User: The target is a bacterial desulfoferrodoxin ferrous iron-binding domain-containing protein.

Target sequence: MEPQVEPKEKHIPVIEKLEDNKVIVKVGAVEHPMTEEHFIEWIELYKSGELVKHVDLKPSDKPEATFEVEFESLDDLMAKEHCNLHGTWQSDKEEMVV

Starting nanobody, numbered sequentially along the chain: QVQLVESGGALVQPGGSLRLSCAASGFTVSGKSMRWYRQAPGKEREWVAGMYGKDGYISYEDSVKGRFTISRDDARNTVYLQMNSLKPEDTAVYYCNVYAGEDYWGQGTQVTVSS

Here is the predicted structure of the unmutated complex.
Amino acid sequence: MEPQVEPKEKHIPVIEKLEDNKVIVKVGAVEHPMTEEHFIEWIELYKSGELVKHVDLKPSDKPEATFEVEFESLDDLMAKEHCNLHGTWQSDKEEMVV
Amino acid sequence: QVQLVESGGALVQPGGSLRLSCAASGFTVSGKSMRWYRQAPGKEREWVAGMYGKDGYISYEDSVKGRFTISRDDARNTVYLQMNSLKPEDTAVYYCNVYAGEDYWGQGTQVTVSS
């Protein structure tokens, strides 16, 4: 019997462009659970190393957030999220951030 | 049951400092995600800082980063917000928050920065 592990695809935030000045951050490419026992507590968007906005989430929310931000390239943006059980993850890394 | 009581709000001059306290009862603050919010007159309540989860990840709203410090004293079951280099735009009622099946808020403590 193989151990059950949560895929990295449920944690690494994904940034998608909605409009020239708007993006959505989804956690992750596969939707993360949002239950009282296991959920994404917040999503943060960064532009060129500076925090744009922090959004607290509840189990009743979808694990996503929309941000109004001016950007020239998605490469200037980075997102973080925090899972109550599995720590902090970033869009530009494939491992949990400490 | 769950209760949060903020204290430490005062009138201070620009450049001054204050330390806010959030005394918690009905649960243990250690390992919980604890947040500070503030609300200025006529504005929506806004997030200021948080200490999240078992790893204690700390995050700050951009305008307070470098000036405010969130911390926790497990022995006193209390969360603090040290506020330095205060500015008039920091004037607000400050609220402590925890989510435990639902949101719990304190009654708030007034911080006024004026000469």

All structures and binding outcomes here are computed predictions, not measurements.

What happens with the binder edit Ser33 to Thr, in CDR1?

Reply: Computed binding goes down sharply. Ser33 hydrogen-bonds to the target's Glu41, while the threonine design has no reliable bound structure. The extra methyl group may crowd this spot. The starting nanobody remains the running best.

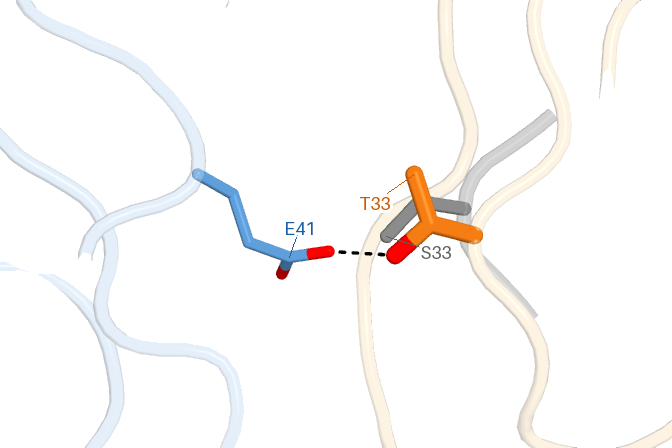
Ser33 to Thr beside target Glu41, with the old side chain gray, the new one orange and the target's residues blue. Here and below, any dashes link polar atoms that lie close in one sampled model; some don't hold up in repeat predictions, and the text doesn't count them.

User: And Tyr57 to Leu, in CDR2?

Reply: This design scores above the start and becomes the running best. Tyr57 lies against the target's Trp42, His82 and Thr88 and hydrogen-bonds to its Lys80; leucine keeps only His82.

Elsewhere, binder Tyr52 trades target His82 for Glu41, the backbone of binder Gly53 gains a hydrogen bond to that glutamate, and binder Tyr99 leaves target Phe39. The smaller side chain may let CDR2 settle more snugly against Glu41.

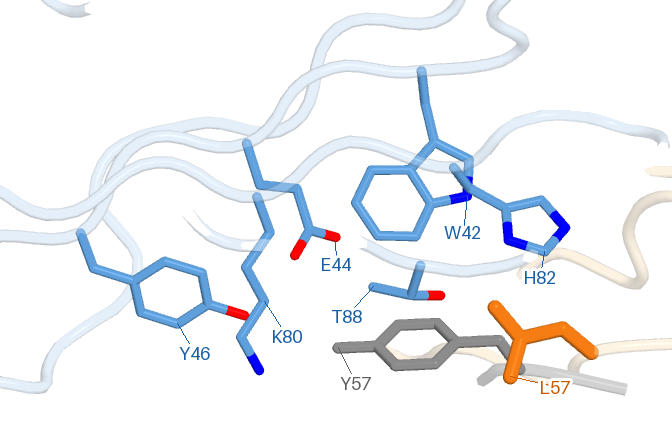
Tyr57 to Leu, with target Trp42, Lys80, His82 and Thr88.

User: With Leu57 carried forward, what does Tyr52 to Thr do in CDR2?

Reply: It scores below the running best. Tyr52 rests against the target's Glu41, Trp42, His54 and Asp56, hydrogen-bonding to His54 and Asp56. Threonine meets target His82 instead, and binder Gly53 loses its bond to Glu41. New contacts, including binder Trp47 with target Leu51 and binder Lys54 with the backbone of target Leu85, apparently cannot make up for the tyrosine.

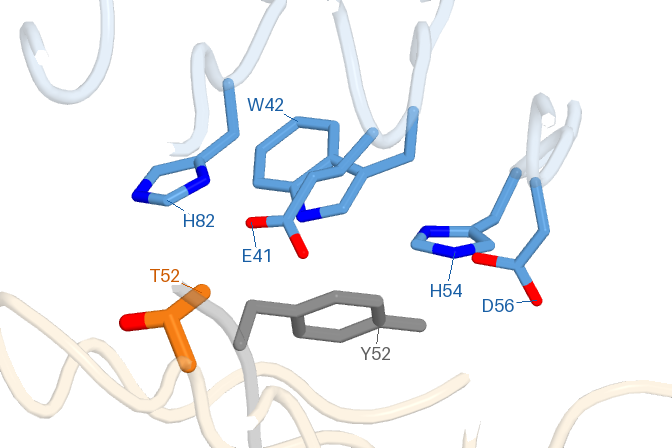
Tyr52 to Thr among target Glu41, Trp42, His54, Asp56 and His82.

User: How about Arg35 to Glu, in CDR1?

Reply: Computed binding goes far down. Arg35 lies against the target's Asp56 and forms a salt bridge with it. The glutamate design cannot be placed with confidence, but repulsion between the negative charges is a plausible cause.

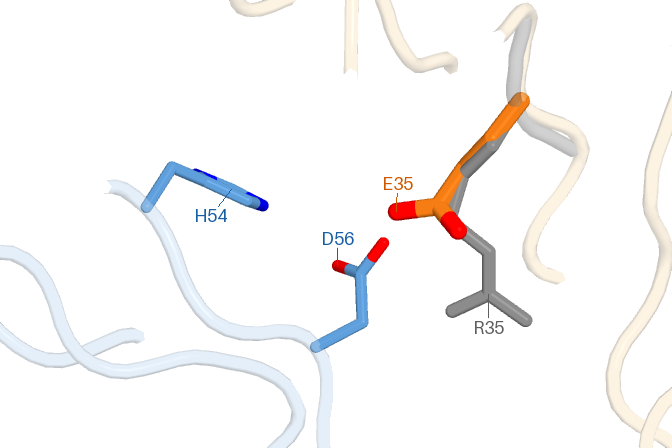
Arg35 to Glu near target His54 and Asp56, with the variant laid onto the earlier design's pose.

User: What comes of Gly53 to Tyr, in CDR2?

Reply: The design scores far below the running best. Glycine's backbone hydrogen bond to target Glu41 disappears, and the new ring only grazes target Asn84. Binder Tyr52 also loses its packing against target Glu41 and Asp56, suggesting that bulk here displaces the loop.

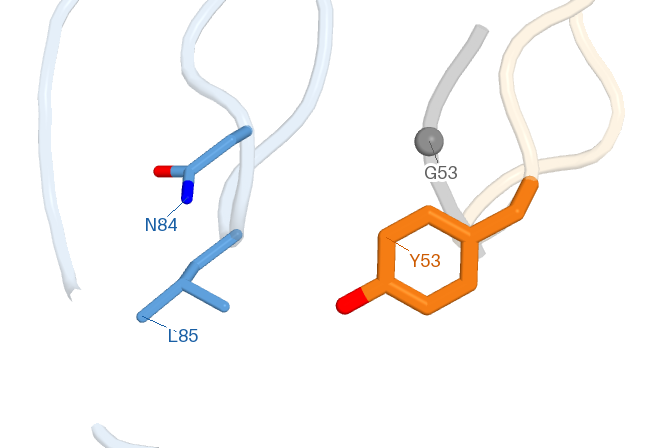
Gly53 to Tyr near target Asn84 and Leu85, with the old binder laid onto the new pose.

User: In CDR3, what about Tyr99 to Asp?

Reply: That sends computed binding steeply down. Tyr99 hydrogen-bonds to the target's Glu36 and nestles against its Glu36, Lys58 and Pro59. No dependable complex emerges with aspartate, which probably covers too little of this surface and may be repelled by Glu36.

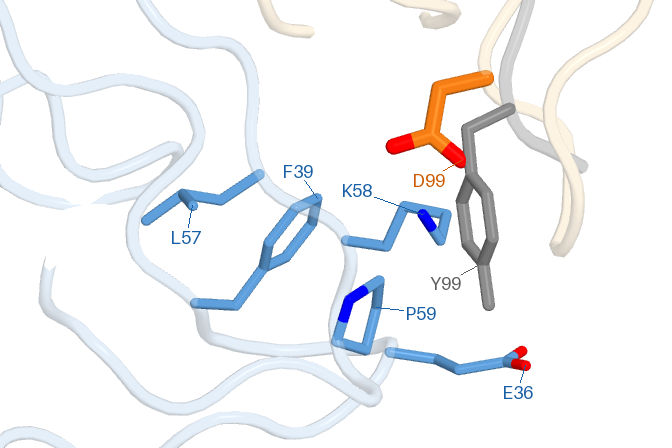
Tyr99 to Asp, with target Glu36, Phe39, Lys58 and Pro59.

User: How does Gly53 to Glu fare?

Reply: It scores below the running best. The backbone hydrogen bond to target Glu41 is lost again, and glutamate merely brushes the target's Glu41 and Asn84. Like charges may contribute, but since neutral tyrosine also does poorly, the simpler inference is that this position needs glycine's small size or flexibility.

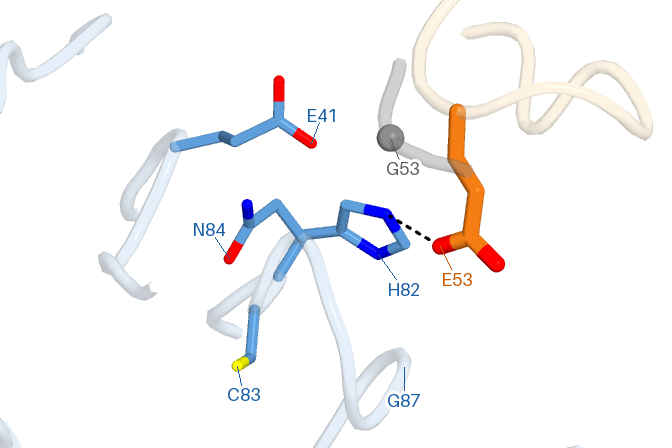
Gly53 to Glu beside target Glu41, His82 and Asn84.

User: What is the result of Tyr99 to Arg?

Reply: Computed binding goes down by a wide margin. There is no trustworthy structure to show what replaces tyrosine's contacts with target Glu36, Lys58 and Pro59. Arginine could in principle pair with Glu36, yet both charges fare badly here, which suggests that the ring's fit matters more.

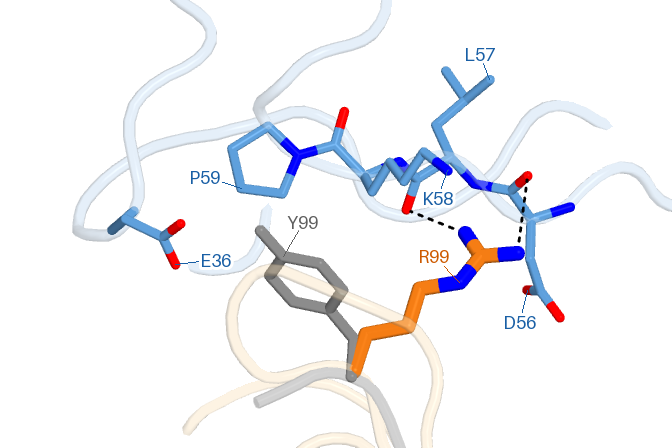
Tyr99 to Arg, with target Glu36, Asp56, Lys58 and Pro59.

User: And Arg35 to His?

Reply: This one scores far below the running best. The edit removes arginine's salt bridge to target Asp56 and leaves the binding arrangement uncertain. Histidine is shorter and mostly uncharged at neutral pH, so it likely supplies neither the reach nor the charge.

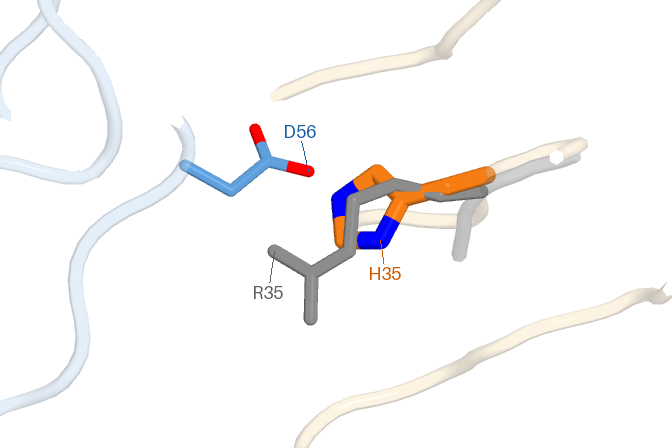
Arg35 to His beside target Asp56.

User: What does Asp103 to Phe do, in CDR3?

Reply: Computed binding goes up, making this the running best. Asp103 forms a salt bridge with the target's Lys58, whereas phenylalanine lies along the target's Asp56, Leu57 and Lys58. Even charged residues offer carbon surfaces to a ring, and covering this stretch seems to be worth more than the ion pair.

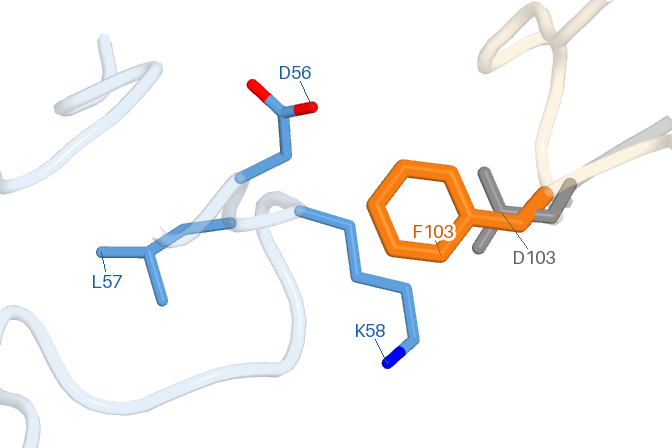
Asp103 to Phe, with target Asp56, Leu57 and Lys58.

User: Keeping Leu57 and Phe103, what happens with Tyr52 to Lys?

Reply: The design scores far below the running best. Its position on the target is unresolved. Although the target's acidic Glu41 and Asp56 are nearby, a flexible lysine probably cannot reproduce tyrosine's packing against target Trp42 and His54 together with its hydrogen bonds.

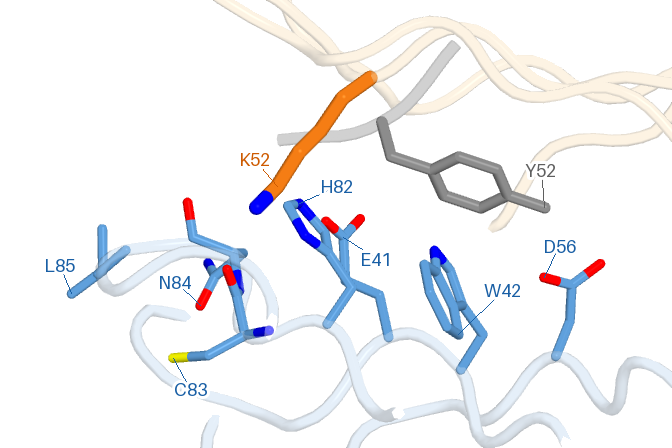
Tyr52 to Lys near target Glu41, Trp42 and Asp56, with the variant laid onto the earlier design's pose.

User: How about Phe103 to Tyr?

Reply: Computed binding goes down. Tyrosine still leans on target Lys58, but hydrogen-bonds to the backbone of target Asp56 and Leu57 where phenylalanine packs against those residues. The new bonds may not repay the lost packing and the cost of stripping water from the hydroxyl. Phe103 stays.

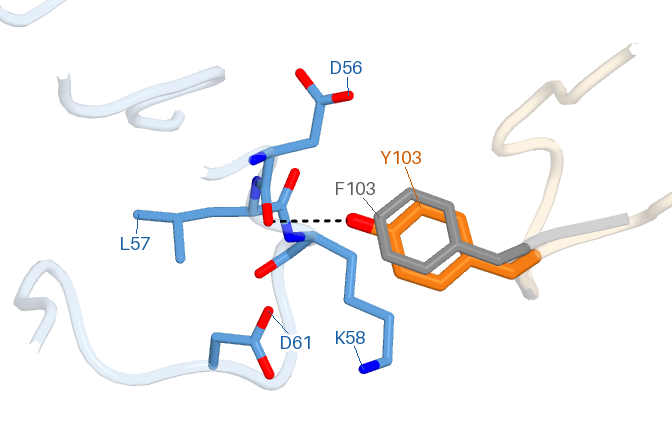
Phe103 to Tyr alongside target Asp56, Leu57 and Lys58.

User: What about Lys54 to Phe, in CDR2?

Reply: It scores about level with the running best, so Lys54 stays. Both side chains rest on the target's Leu85, and the phenylalanine design adds a hydrogen bond between its backbone and that of target Asn84. The contacts do not explain why this brings no gain.

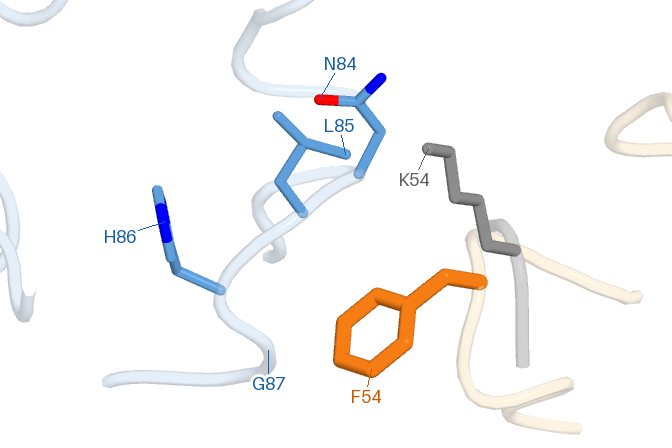
Lys54 to Phe beside target Asn84 and Leu85.

User: Where does Tyr52 to Leu land?

Reply: It scores far below the running best, and no convincing complex is predicted. Leucine is hydrophobic, but lacks the flat ring that meets target Trp42 and the hydroxyl for bonding to target His54 and Asp56. Taken with threonine and lysine, this suggests that the site favors tyrosine's combination of shape and polarity.

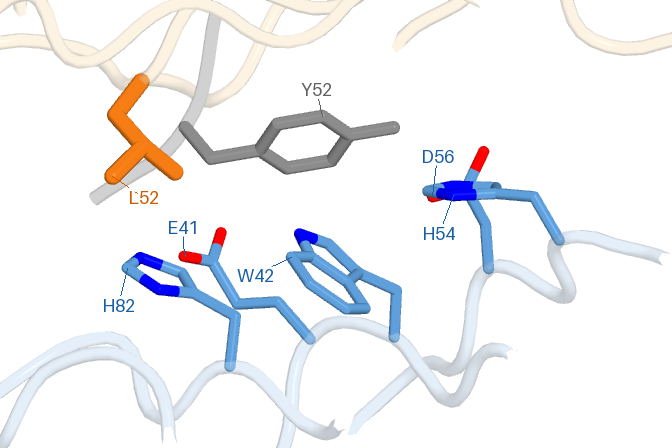
Tyr52 to Leu near target Trp42, His54 and Asp56, with the variant laid onto the earlier design's pose.

User: And Tyr99 to Trp?

Reply: Computed binding goes down heavily. Tryptophan keeps a hydrogen bond to target Glu36 and contact with target Lys58 and Pro59, but no longer packs against Glu36. Binder Phe103 also loses its packing against target Asp56 and Leu57. The larger ring may disturb the fit of CDR3, so being aromatic does not appear to be enough.

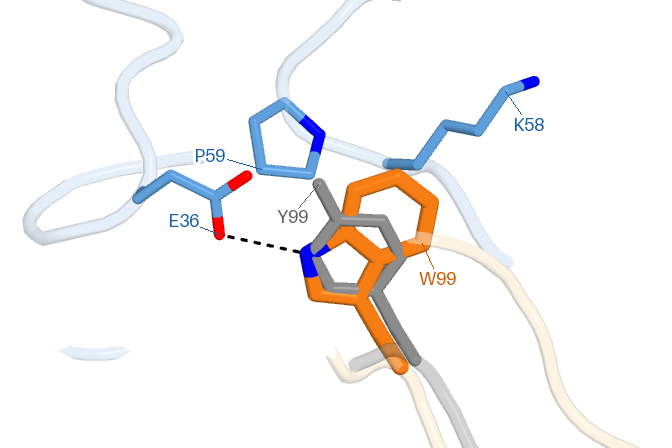
Tyr99 to Trp, with target Glu36, Lys58 and Pro59.

User: What follows from Arg35 to Asn?

Reply: This design scores far below the running best. Short, neutral asparagine cannot form arginine's salt bridge with target Asp56, and the prediction settles on no reliable placement. As with glutamate and histidine, the likely problem is the loss of a long, positively charged side chain.

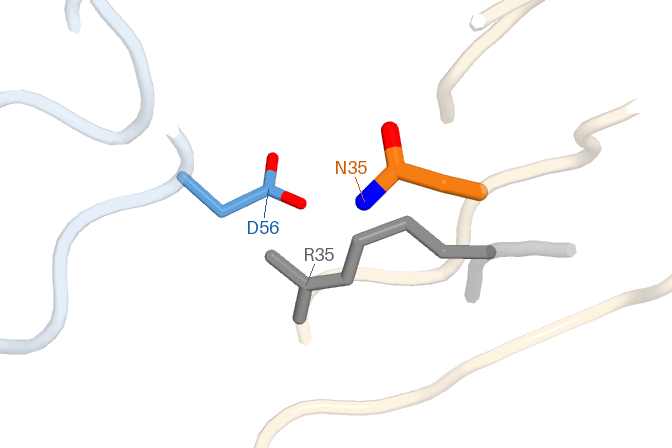
Arg35 to Asn beside target Asp56.

User: Which design is best overall?

Reply: The one carrying Tyr57 to Leu and Asp103 to Phe. It scores far above the start, and its interface is predicted with moderate confidence.

Its sequence: QVQLVESGGALVQPGGSLRLSCAASGFTVSGKSMRWYRQAPGKEREWVAGMYGKDGLISYEDSVKGRFTISRDDARNTVYLQMNSLKPEDTAVYYCNVYAGEFYWGQGTQVTVSS

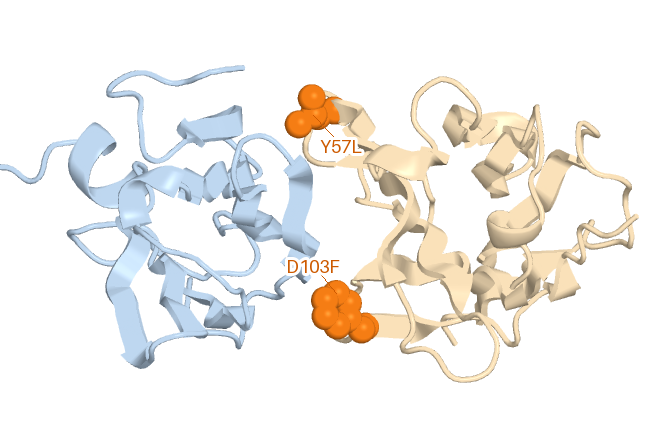
The whole final complex, with the target pale blue, the binder pale orange and the edited side chains Leu57 and Phe103 as orange spheres.

User: What does this target want from a binder?

Reply: The predictions favor an interface built around the target's Asp56, which takes a salt bridge from binder Arg35 and hydrogen bonds from binder Tyr52 and framework Tyr37, the latter untested by any edit. They favor tyrosine at binder position 52, against target Glu41, Trp42 and His54, and at 99, against target Glu36, Lys58 and Pro59. Beside target Glu41, they prefer the binder's small Ser33 and Gly53.

Nonpolar side chains are favored at binder position 57, where leucine meets target His82, and at 103, where phenylalanine covers target Asp56 to Lys58. Binder position 54 accepts lysine or phenylalanine about equally.

In the binder, the predictions argue against enlarging Ser33 or Gly53, removing the long positive side chain of Arg35, replacing Tyr52 or Tyr99, and adding a hydroxyl to Phe103.